Binder substitutions against a head decoration protein

The target is the head decoration protein from the Rhizobium/Agrobacterium group.

Target sequence: MTDYKNAGGALQDQARKLQAVTPGSADFPLVAKGLLVLAAGDVTFIPVDNSDTETFTITGLAAGQYIPVITRRVTSATATVAAVIG

Starting binder sequence: MSEFQRKAAERLLAQLREAKANGENTIEFPADGEDVQVELPGQSPLWLPAGQRIEMSEVFRDRLIKLVEEALQ

In silico complex, binder last:
Amino acid sequence: MTDYKNAGGALQDQARKLQAVTPGSADFPLVAKGLLVLAAGDVTFIPVDNSDTETFTITGLAAGQYIPVITRRVTSATATVAAVIG
Amino acid sequence: MSEFQRKAAERLLAQLREAKANGENTIEFPADGEDVQVELPGQSPLWLPAGQRIEMSEVFRDRLIKLVEEALQ
């Protein structure tokens, strides 16, 4: 089954689950179709198509901000984020 | 590629090249526009937040330069 690639069919579909993210060195069990910022700060993450060393960091994120990037790992964060899974 | 996406990709490429020339890996997309998605060959589009600082690993910066150059051909 390939449901994580189909993440609820399309990126614009409503999320079926929000999963609190603990930054780490491992990929998410299911790729996130986006990251929701719950508390302000910075996030470093690896998009699904990037290699383990190709990180992307956004600083100055605000609570309620949405990162519409299919993401397989968050490696560090001062923000609190949830993975949007569906 | 749309004219809007081409101009966004050209701006991104200029910023990436300037960062690389200065030995930097941080860019800031101008705050005077909306967030934009840049289509890249062979992968998911790249989202660029308007007015926020973006830092990339040096490896990603260098790969992204090549991808954007290819997309603009």

All structures and effects of sequence changes described here are inferred from computer predictions, not measured.

Step 1. How does the starting binder respond to p.Gln43Glu+p.Ile54Pro+p.Arg63Lys?

Prediction: Computed binding goes down, and the binder cannot be placed reliably. Originally, its loop residue Gln43 lies against target Asp49, Ile54 in strand 3 rests on target Phe56, and Arg63 in helix 2 hydrogen-bonds to target Asn50 and forms a salt bridge with Glu54. Charge repulsion, a proline-distorted strand or lysine's more limited hydrogen bonding could each contribute.

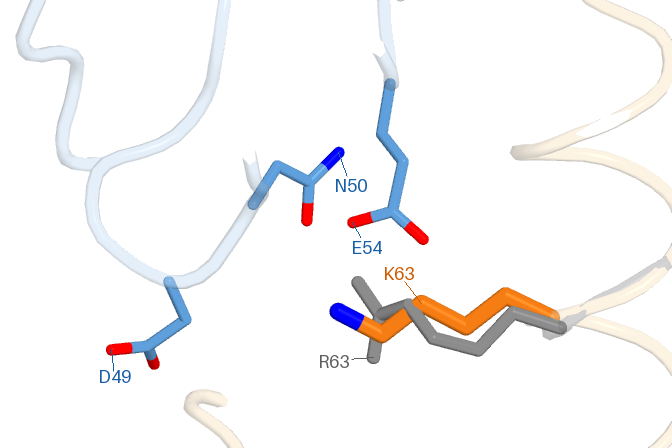
Binder p.Arg63Lys, overlaid on the earlier pose, near target Asp49, Asn50 and Glu54, with old side chains gray, new ones orange and target residues blue in all close-ups. Only one of the repeated predictions is pictured each time, with dashes for its possible hydrogen bonds; the description keeps to bonds found in a majority of the models.

Step 2. What follows from p.Gln37Glu+p.Leu46Ile+p.Gln52Asn?

Prediction: Computed binding is about the same, so the start remains the running best. Binder position 37 loses a faint contact with target Pro68, while Ile46 meets target Phe56 as leucine did. The shorter amide of loop residue Asn52 keeps its contacts with target Ile58, Gly60 and Gln65 and adds a hydrogen bond to the Thr59 backbone.

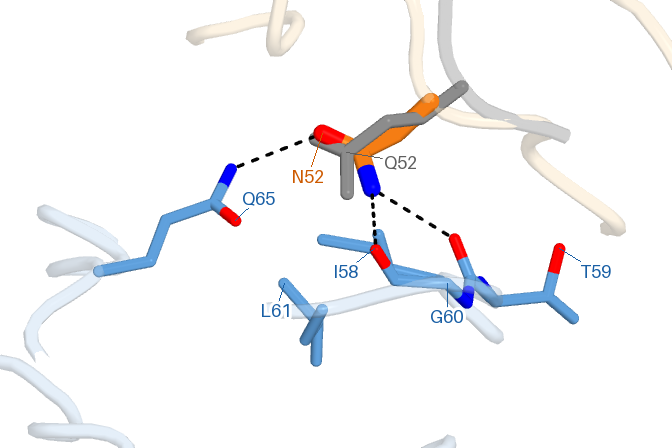
Binder p.Gln52Asn near target Ile58, Thr59, Gly60, Leu61 and Gln65.

Step 3. What is the effect of p.Lys7Arg+p.Gln37Leu?

Prediction: The pair is expected to enhance affinity, and both substitutions enter the running best. Binder position 7, in helix 1, has no lasting target contact with either side chain. Leu37, in strand 1, only grazes target Pro68, as glutamine did. The contacts do not explain the gain.

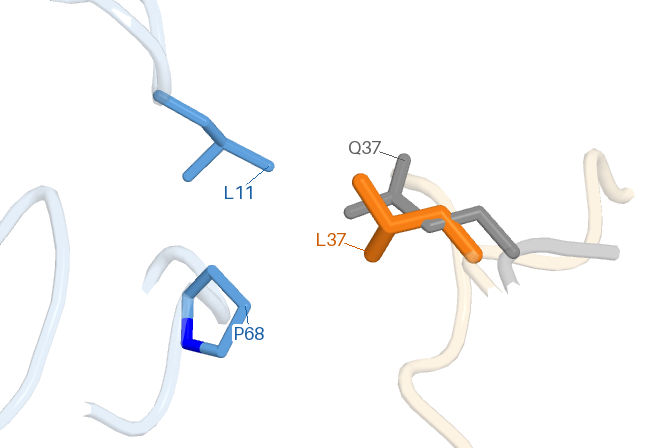
Binder p.Gln37Leu near target Leu11 and Pro68.

Step 4. How does p.Leu46Lys+p.Ile54Glu compare with the running best?

Prediction: Predicted binding is much weaker, with no dependable pose. Binder Leu46 and Ile54, on strands 2 and 3, both rested against target Phe56. Placing charges around that aromatic ring is probably costly, though the two effects cannot be separated.

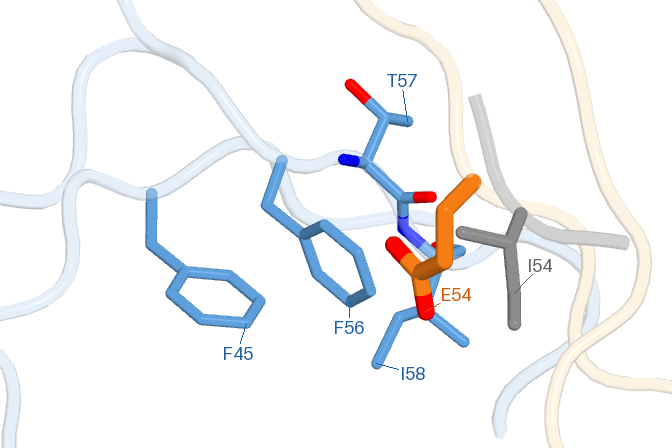
Binder p.Ile54Glu, overlaid on the earlier pose, near target Phe45, Phe56, Thr57 and Ile58.

Step 5. What happens with p.Gln5Glu+p.Ala9His+p.Glu55Ile?

Prediction: Computed binding goes up, and all three are carried forward. Binder positions 5 and 9, in helix 1, make no persistent target contact before or after. Ile55 keeps the backbone hydrogen bonding between strand 3 and target Thr57 and now also packs against that threonine. A beta-branched side chain suits a strand, but this step does not isolate its contribution.

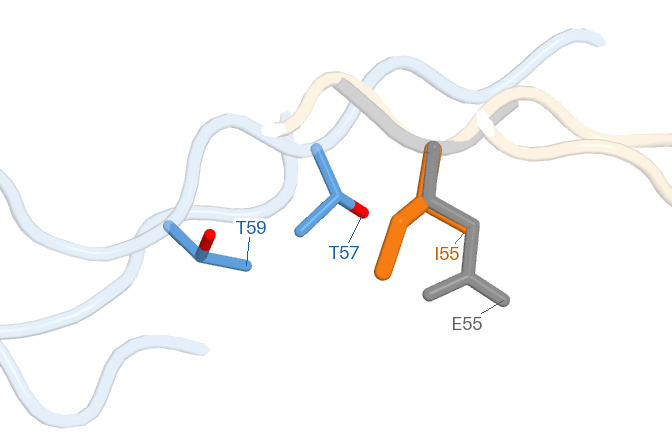
Binder p.Glu55Ile near target Thr57 and Thr59.

Step 6. What does p.Val59His do in helix 2?

Prediction: It is expected to reduce affinity. Binder Val59 sat against target Glu54, whereas histidine only brushes Thr53 and Glu54. The compact valine seems to fit here better than a larger, polar ring.

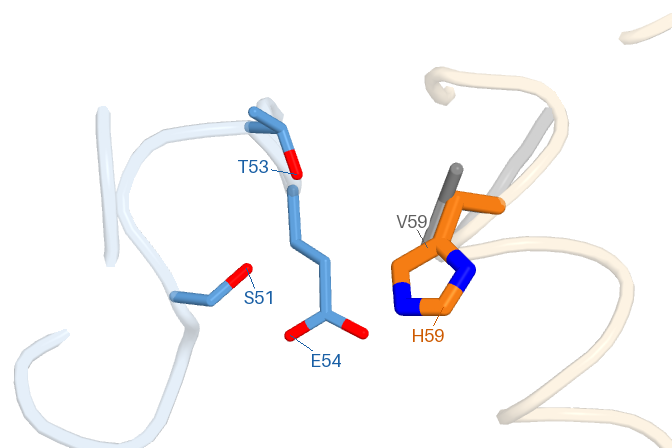
Binder p.Val59His near target Ser51, Thr53 and Glu54.

Step 7. How does the loop substitution p.Gln43Lys fare?

Prediction: Computed binding goes down sharply. A positive charge might seem suited to target Asp49, yet lysine hardly reaches the residue that glutamine lay against. Binder Ser57 also loses a hydrogen bond to the target Thr55 backbone, binder Val59 its packing on target Glu54, and binder Arg63 its hydrogen bond to target Asn50. This suggests that the whole edge of the interface loosens.

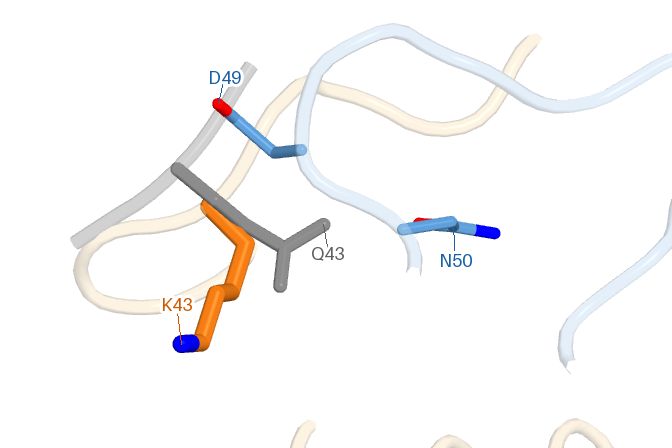
Binder p.Gln43Lys near target Asp49 and Asn50.

Step 8. What comes of p.Arg53Phe+p.Arg63Glu?

Prediction: Predicted binding is far weaker, and no trustworthy complex emerges. Binder loop residue Arg53 bonded to target Thr59 through its backbone, which phenylalanine could in principle also do. Binder Glu63, however, puts a negative charge where arginine paired with target Glu54, making it the likelier cause.

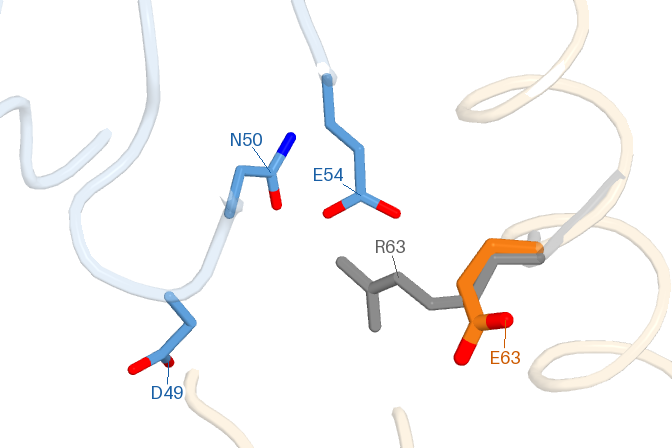
Binder p.Arg63Glu, overlaid on the earlier pose, near target Asp49, Asn50 and Glu54.

Step 9. What is the outcome of p.Trp47Tyr+p.Arg63His?

Prediction: The pair is expected to reduce affinity greatly, and the binder's placement becomes uncertain. Its Trp47, in strand 2, covered target Ile58, Ile67 and Pro68, a nonpolar patch that a smaller ring may cover less well. Binder His63 is also poorly equipped to replace arginine's salt bridge. Either change could be responsible.

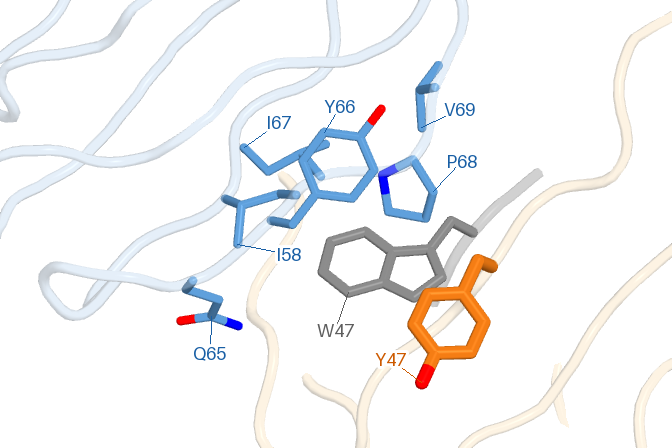
Binder p.Trp47Tyr, overlaid on the earlier pose, near target Ile58, Gln65, Tyr66, Ile67, Pro68 and Val69.

Step 10. How does p.Phe60Leu, in helix 2, affect the design?

Prediction: Computed binding goes down steeply. Binder Phe60 spanned target Asn50, Glu54 and Phe56, and leucine reaches only the latter two. Binder Ser57 loses a hydrogen bond to the target Thr55 backbone, although binder Trp47 gains contact with target Val69. Hydrophobicity alone appears insufficient here without the ring's size and shape.

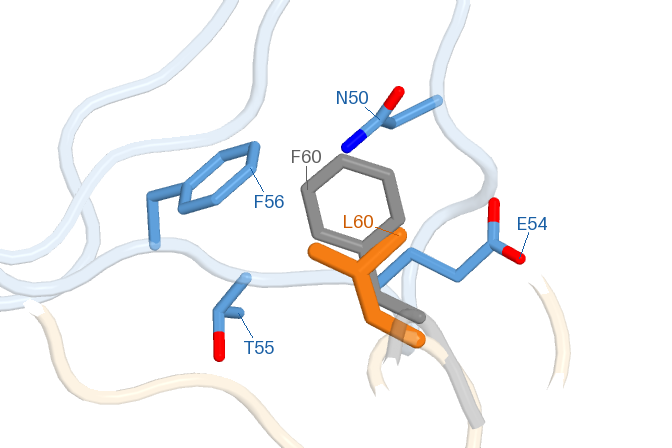
Binder p.Phe60Leu near target Asn50, Glu54, Thr55 and Phe56.

Step 11. What does p.Ile54Arg do by itself?

Prediction: Predicted binding is much weaker, without a credible pose. A long, charged side chain replaces the binder isoleucine that lay on target Phe56. Together with the proline and glutamate variants, this suggests that the position needs a nonpolar residue suited to a strand.

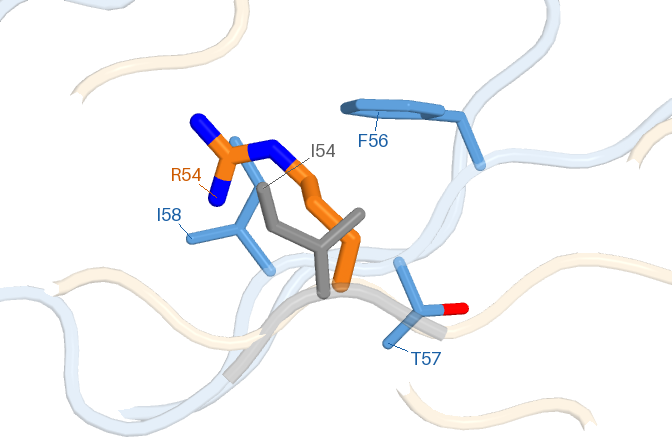
Binder p.Ile54Arg, overlaid on the earlier pose, near target Phe56, Thr57 and Ile58.

Step 12. What results from p.Gln43Asn+p.Gln52Val+p.Ser57Asn, all in loops?

Prediction: Computed binding drops a long way, and the binding position is unresolved. Binder Gln43, which met target Asp49, is shortened. Valine cannot make the side-chain hydrogen bonds of binder Gln52 to target Gly60 and Gln65. Asparagine may be too bulky where binder Ser57 bonded to the backbone of target Thr53 and Thr55. Their separate shares are unknown.

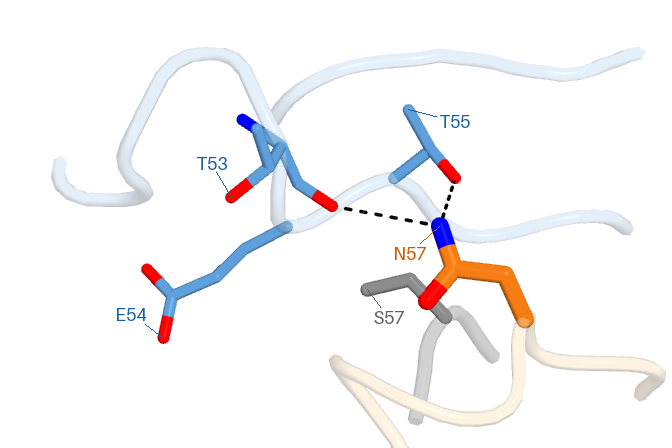
Binder p.Ser57Asn near target Thr53, Glu54 and Thr55.

Step 13. How does the design respond to p.Ser44His+p.Phe60His?

Prediction: A large reduction in affinity is expected, with no reliable docking. Binder loop residue Ser44 hydrogen-bonded to target Asp49 through both backbone and side chain, an arrangement histidine may crowd. Binder His60 offers target Phe56 a smaller, more polar ring than before. Both could matter.

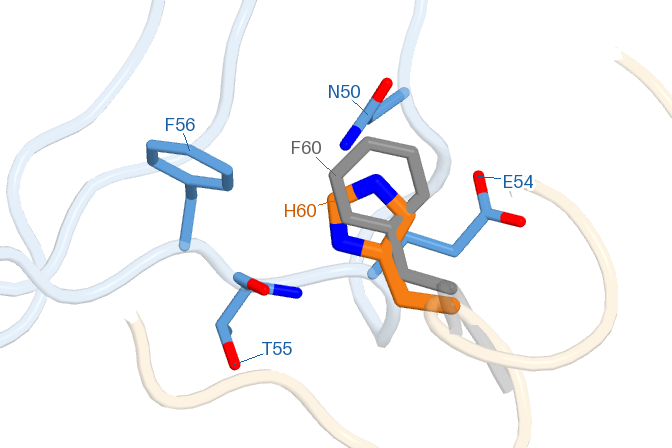
Binder p.Phe60His, overlaid on the earlier pose, near target Asn50, Glu54, Thr55 and Phe56.

Step 14. What is the effect of p.Ile55Lys+p.Phe60Tyr?

Prediction: Predicted binding is far weaker, although the contacts do not show why. Binder Lys55 retains backbone bonding and packing with target Thr57, Tyr60 still meets target Asn50, Glu54 and Phe56, and binder Trp47 adds target Val69. Burying a hydroxyl or losing a strand-favoring isoleucine might carry a cost.

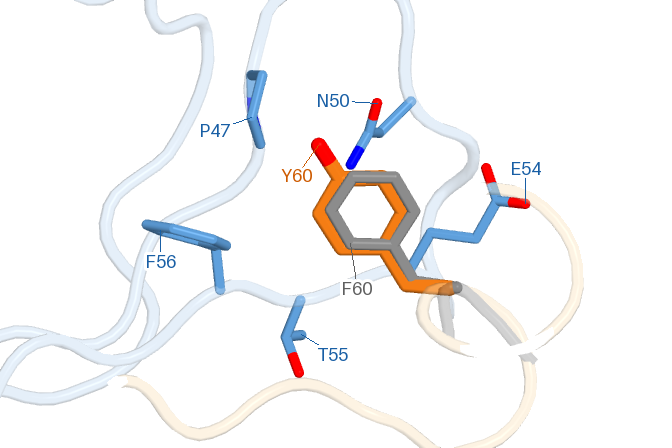
Binder p.Phe60Tyr near target Pro47, Asn50, Glu54, Thr55 and Phe56.

Step 15. What happens when one loop receives p.Pro49Trp+p.Gln52Thr+p.Arg53His?

Prediction: Computed binding goes down heavily, and no pose is well supported. Binder Pro49 and Gln52 flanked target Ile58, while binder Arg53 paired with the target Thr59 backbone. Tryptophan may reshape the loop, and threonine may fall short of target Gly60 and Gln65, but no substitution can be singled out.

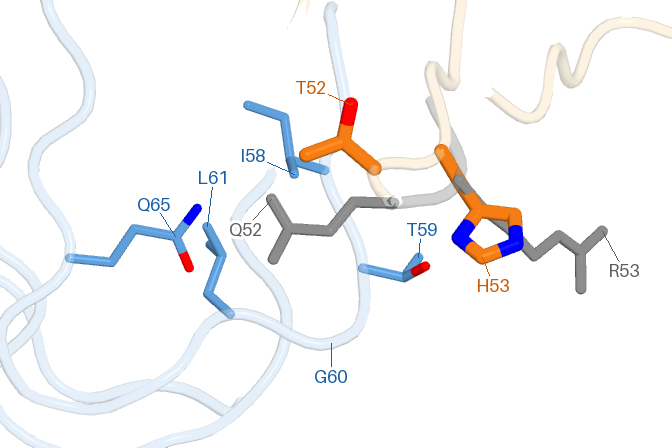
Binder p.Gln52Thr+p.Arg53His, overlaid on the earlier pose, near target Ile58, Thr59, Gly60, Leu61 and Gln65.

Step 16. How does p.Arg53Val+p.Ile54Phe fare?

Prediction: The pair is expected to reduce affinity. Binder Val53 keeps its backbone pairing with target Thr59 and adds a further backbone hydrogen bond. Binder Phe54 touches target Ile58 as well as Phe56, but binder Pro49 loses Ile58. The larger ring may displace its neighbor, though valine's part is not separable.

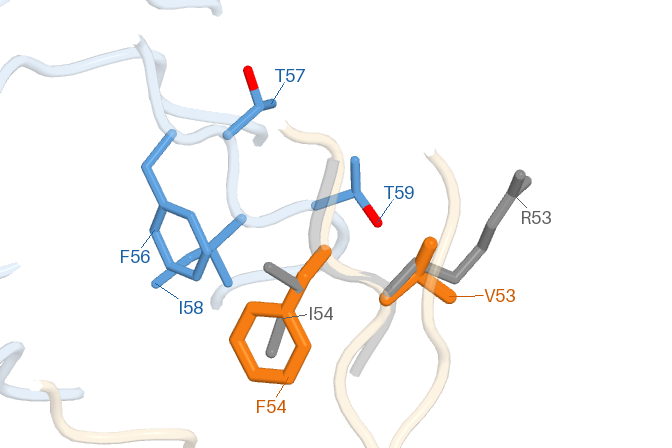
Binder p.Arg53Val+p.Ile54Phe near target Phe56, Thr57, Ile58 and Thr59.

Step 17. What does p.Arg63His do alone?

Prediction: Predicted binding is much weaker, and the complex is poorly defined. Shorter and mostly uncharged, histidine probably cannot reproduce the binder arginine's links to target Asn50 and Glu54. This substitution could account for the loss in step 9, leaving the effect of p.Trp47Tyr unknown.

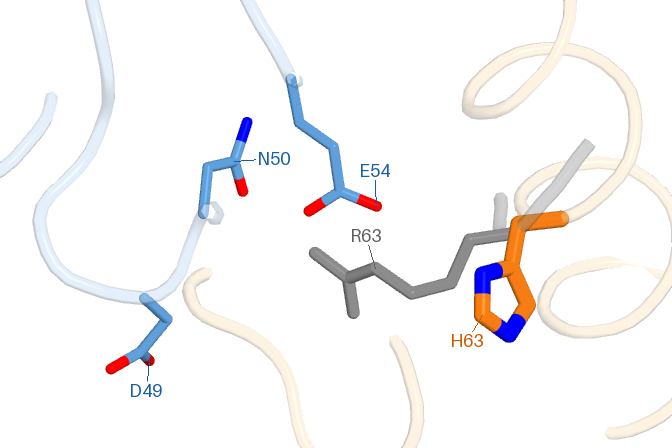
Binder p.Arg63His near target Asp49, Asn50 and Glu54.

Step 18. What follows from p.Leu46Phe in strand 2?

Prediction: Computed binding goes down. The new ring meets target Phe56, as leucine did, and binder Trp47 picks up target Val69, but binder Met56 in strand 3 loses its contact with Phe56. Extra bulk at position 46 seems to rearrange the packing without improving it.

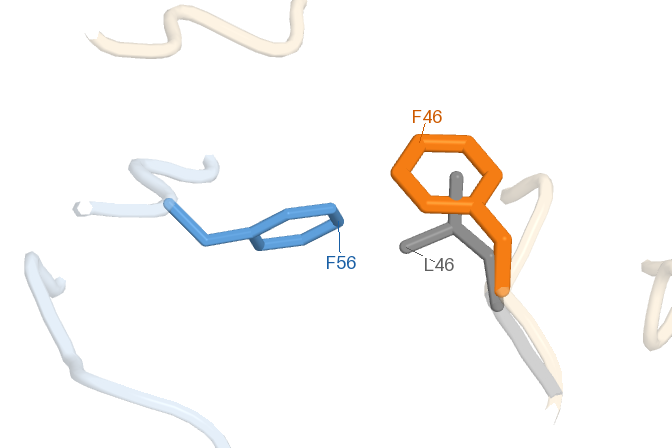
Binder p.Leu46Phe near target Phe56.

Step 19. What follows from p.Leu48Phe in strand 2?

Prediction: It is expected to enhance affinity greatly and joins the running best. Binder Leu48 had no consistent target contact, whereas phenylalanine reaches target Phe56. Binder Leu46 shifts from that ring to target Pro47, and binder Met56 also lets go of it. Since Met56 does so in step 18 too, the gain probably reflects a better-placed aromatic partner for Phe56.

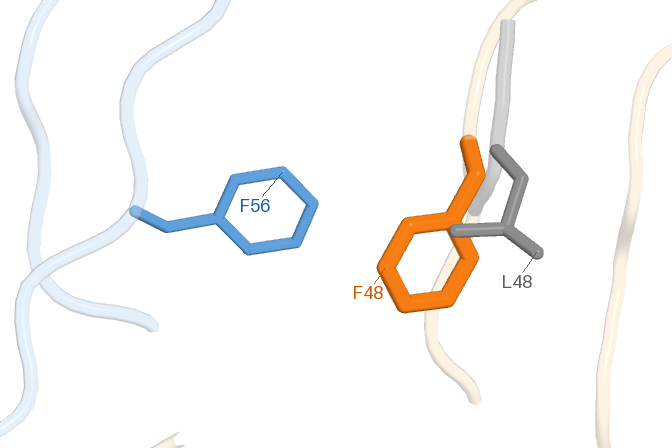
Binder p.Leu48Phe near target Phe56.

The best design overall carries p.Gln5Glu+p.Lys7Arg+p.Ala9His+p.Gln37Leu+p.Leu48Phe+p.Glu55Ile. Its predicted binding is far stronger than that of the start, and its interface is modelled with confidence.

Final binder sequence: MSEFERRAHERLLAQLREAKANGENTIEFPADGEDVLVELPGQSPLWFPAGQRIIMSEVFRDRLIKLVEEALQ

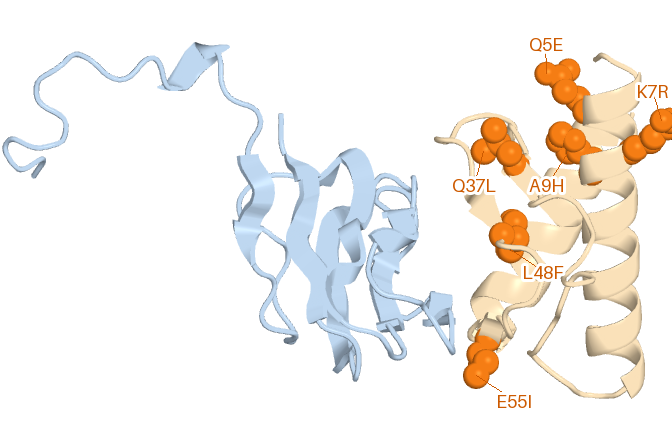
The whole final complex, with the target pale blue, the binder pale orange and side chains that differ from the start as orange spheres.

The predictions favor a binder that surrounds target Phe56 with well-fitted nonpolar side chains: phenylalanine at binder positions 48 and 60 and isoleucine at 54, with an aliphatic residue at 46 beside target Pro47. Binder Trp47 and Pro49 cover the patch around target Ile58, though neither is tested alone. Binder positions 53, 55 and 57 pair through their backbones with target Thr59, Thr57 and Thr55, and isoleucine at 55 adds packing.

At the polar edges, the predictions favor binder Arg63 against target Asn50 and Glu54, a compact Val59 beside it, and Gln43 facing target Asp49. Every improved design also keeps the binder's small hydrogen-bonding serines at 44 and 57 and an amide at 52. The changes to avoid are charges near target Phe56, extra bulk at binder positions 46, 54 or 59, lysine at 43, and replacement of Phe60 or Arg63, even with similar side chains.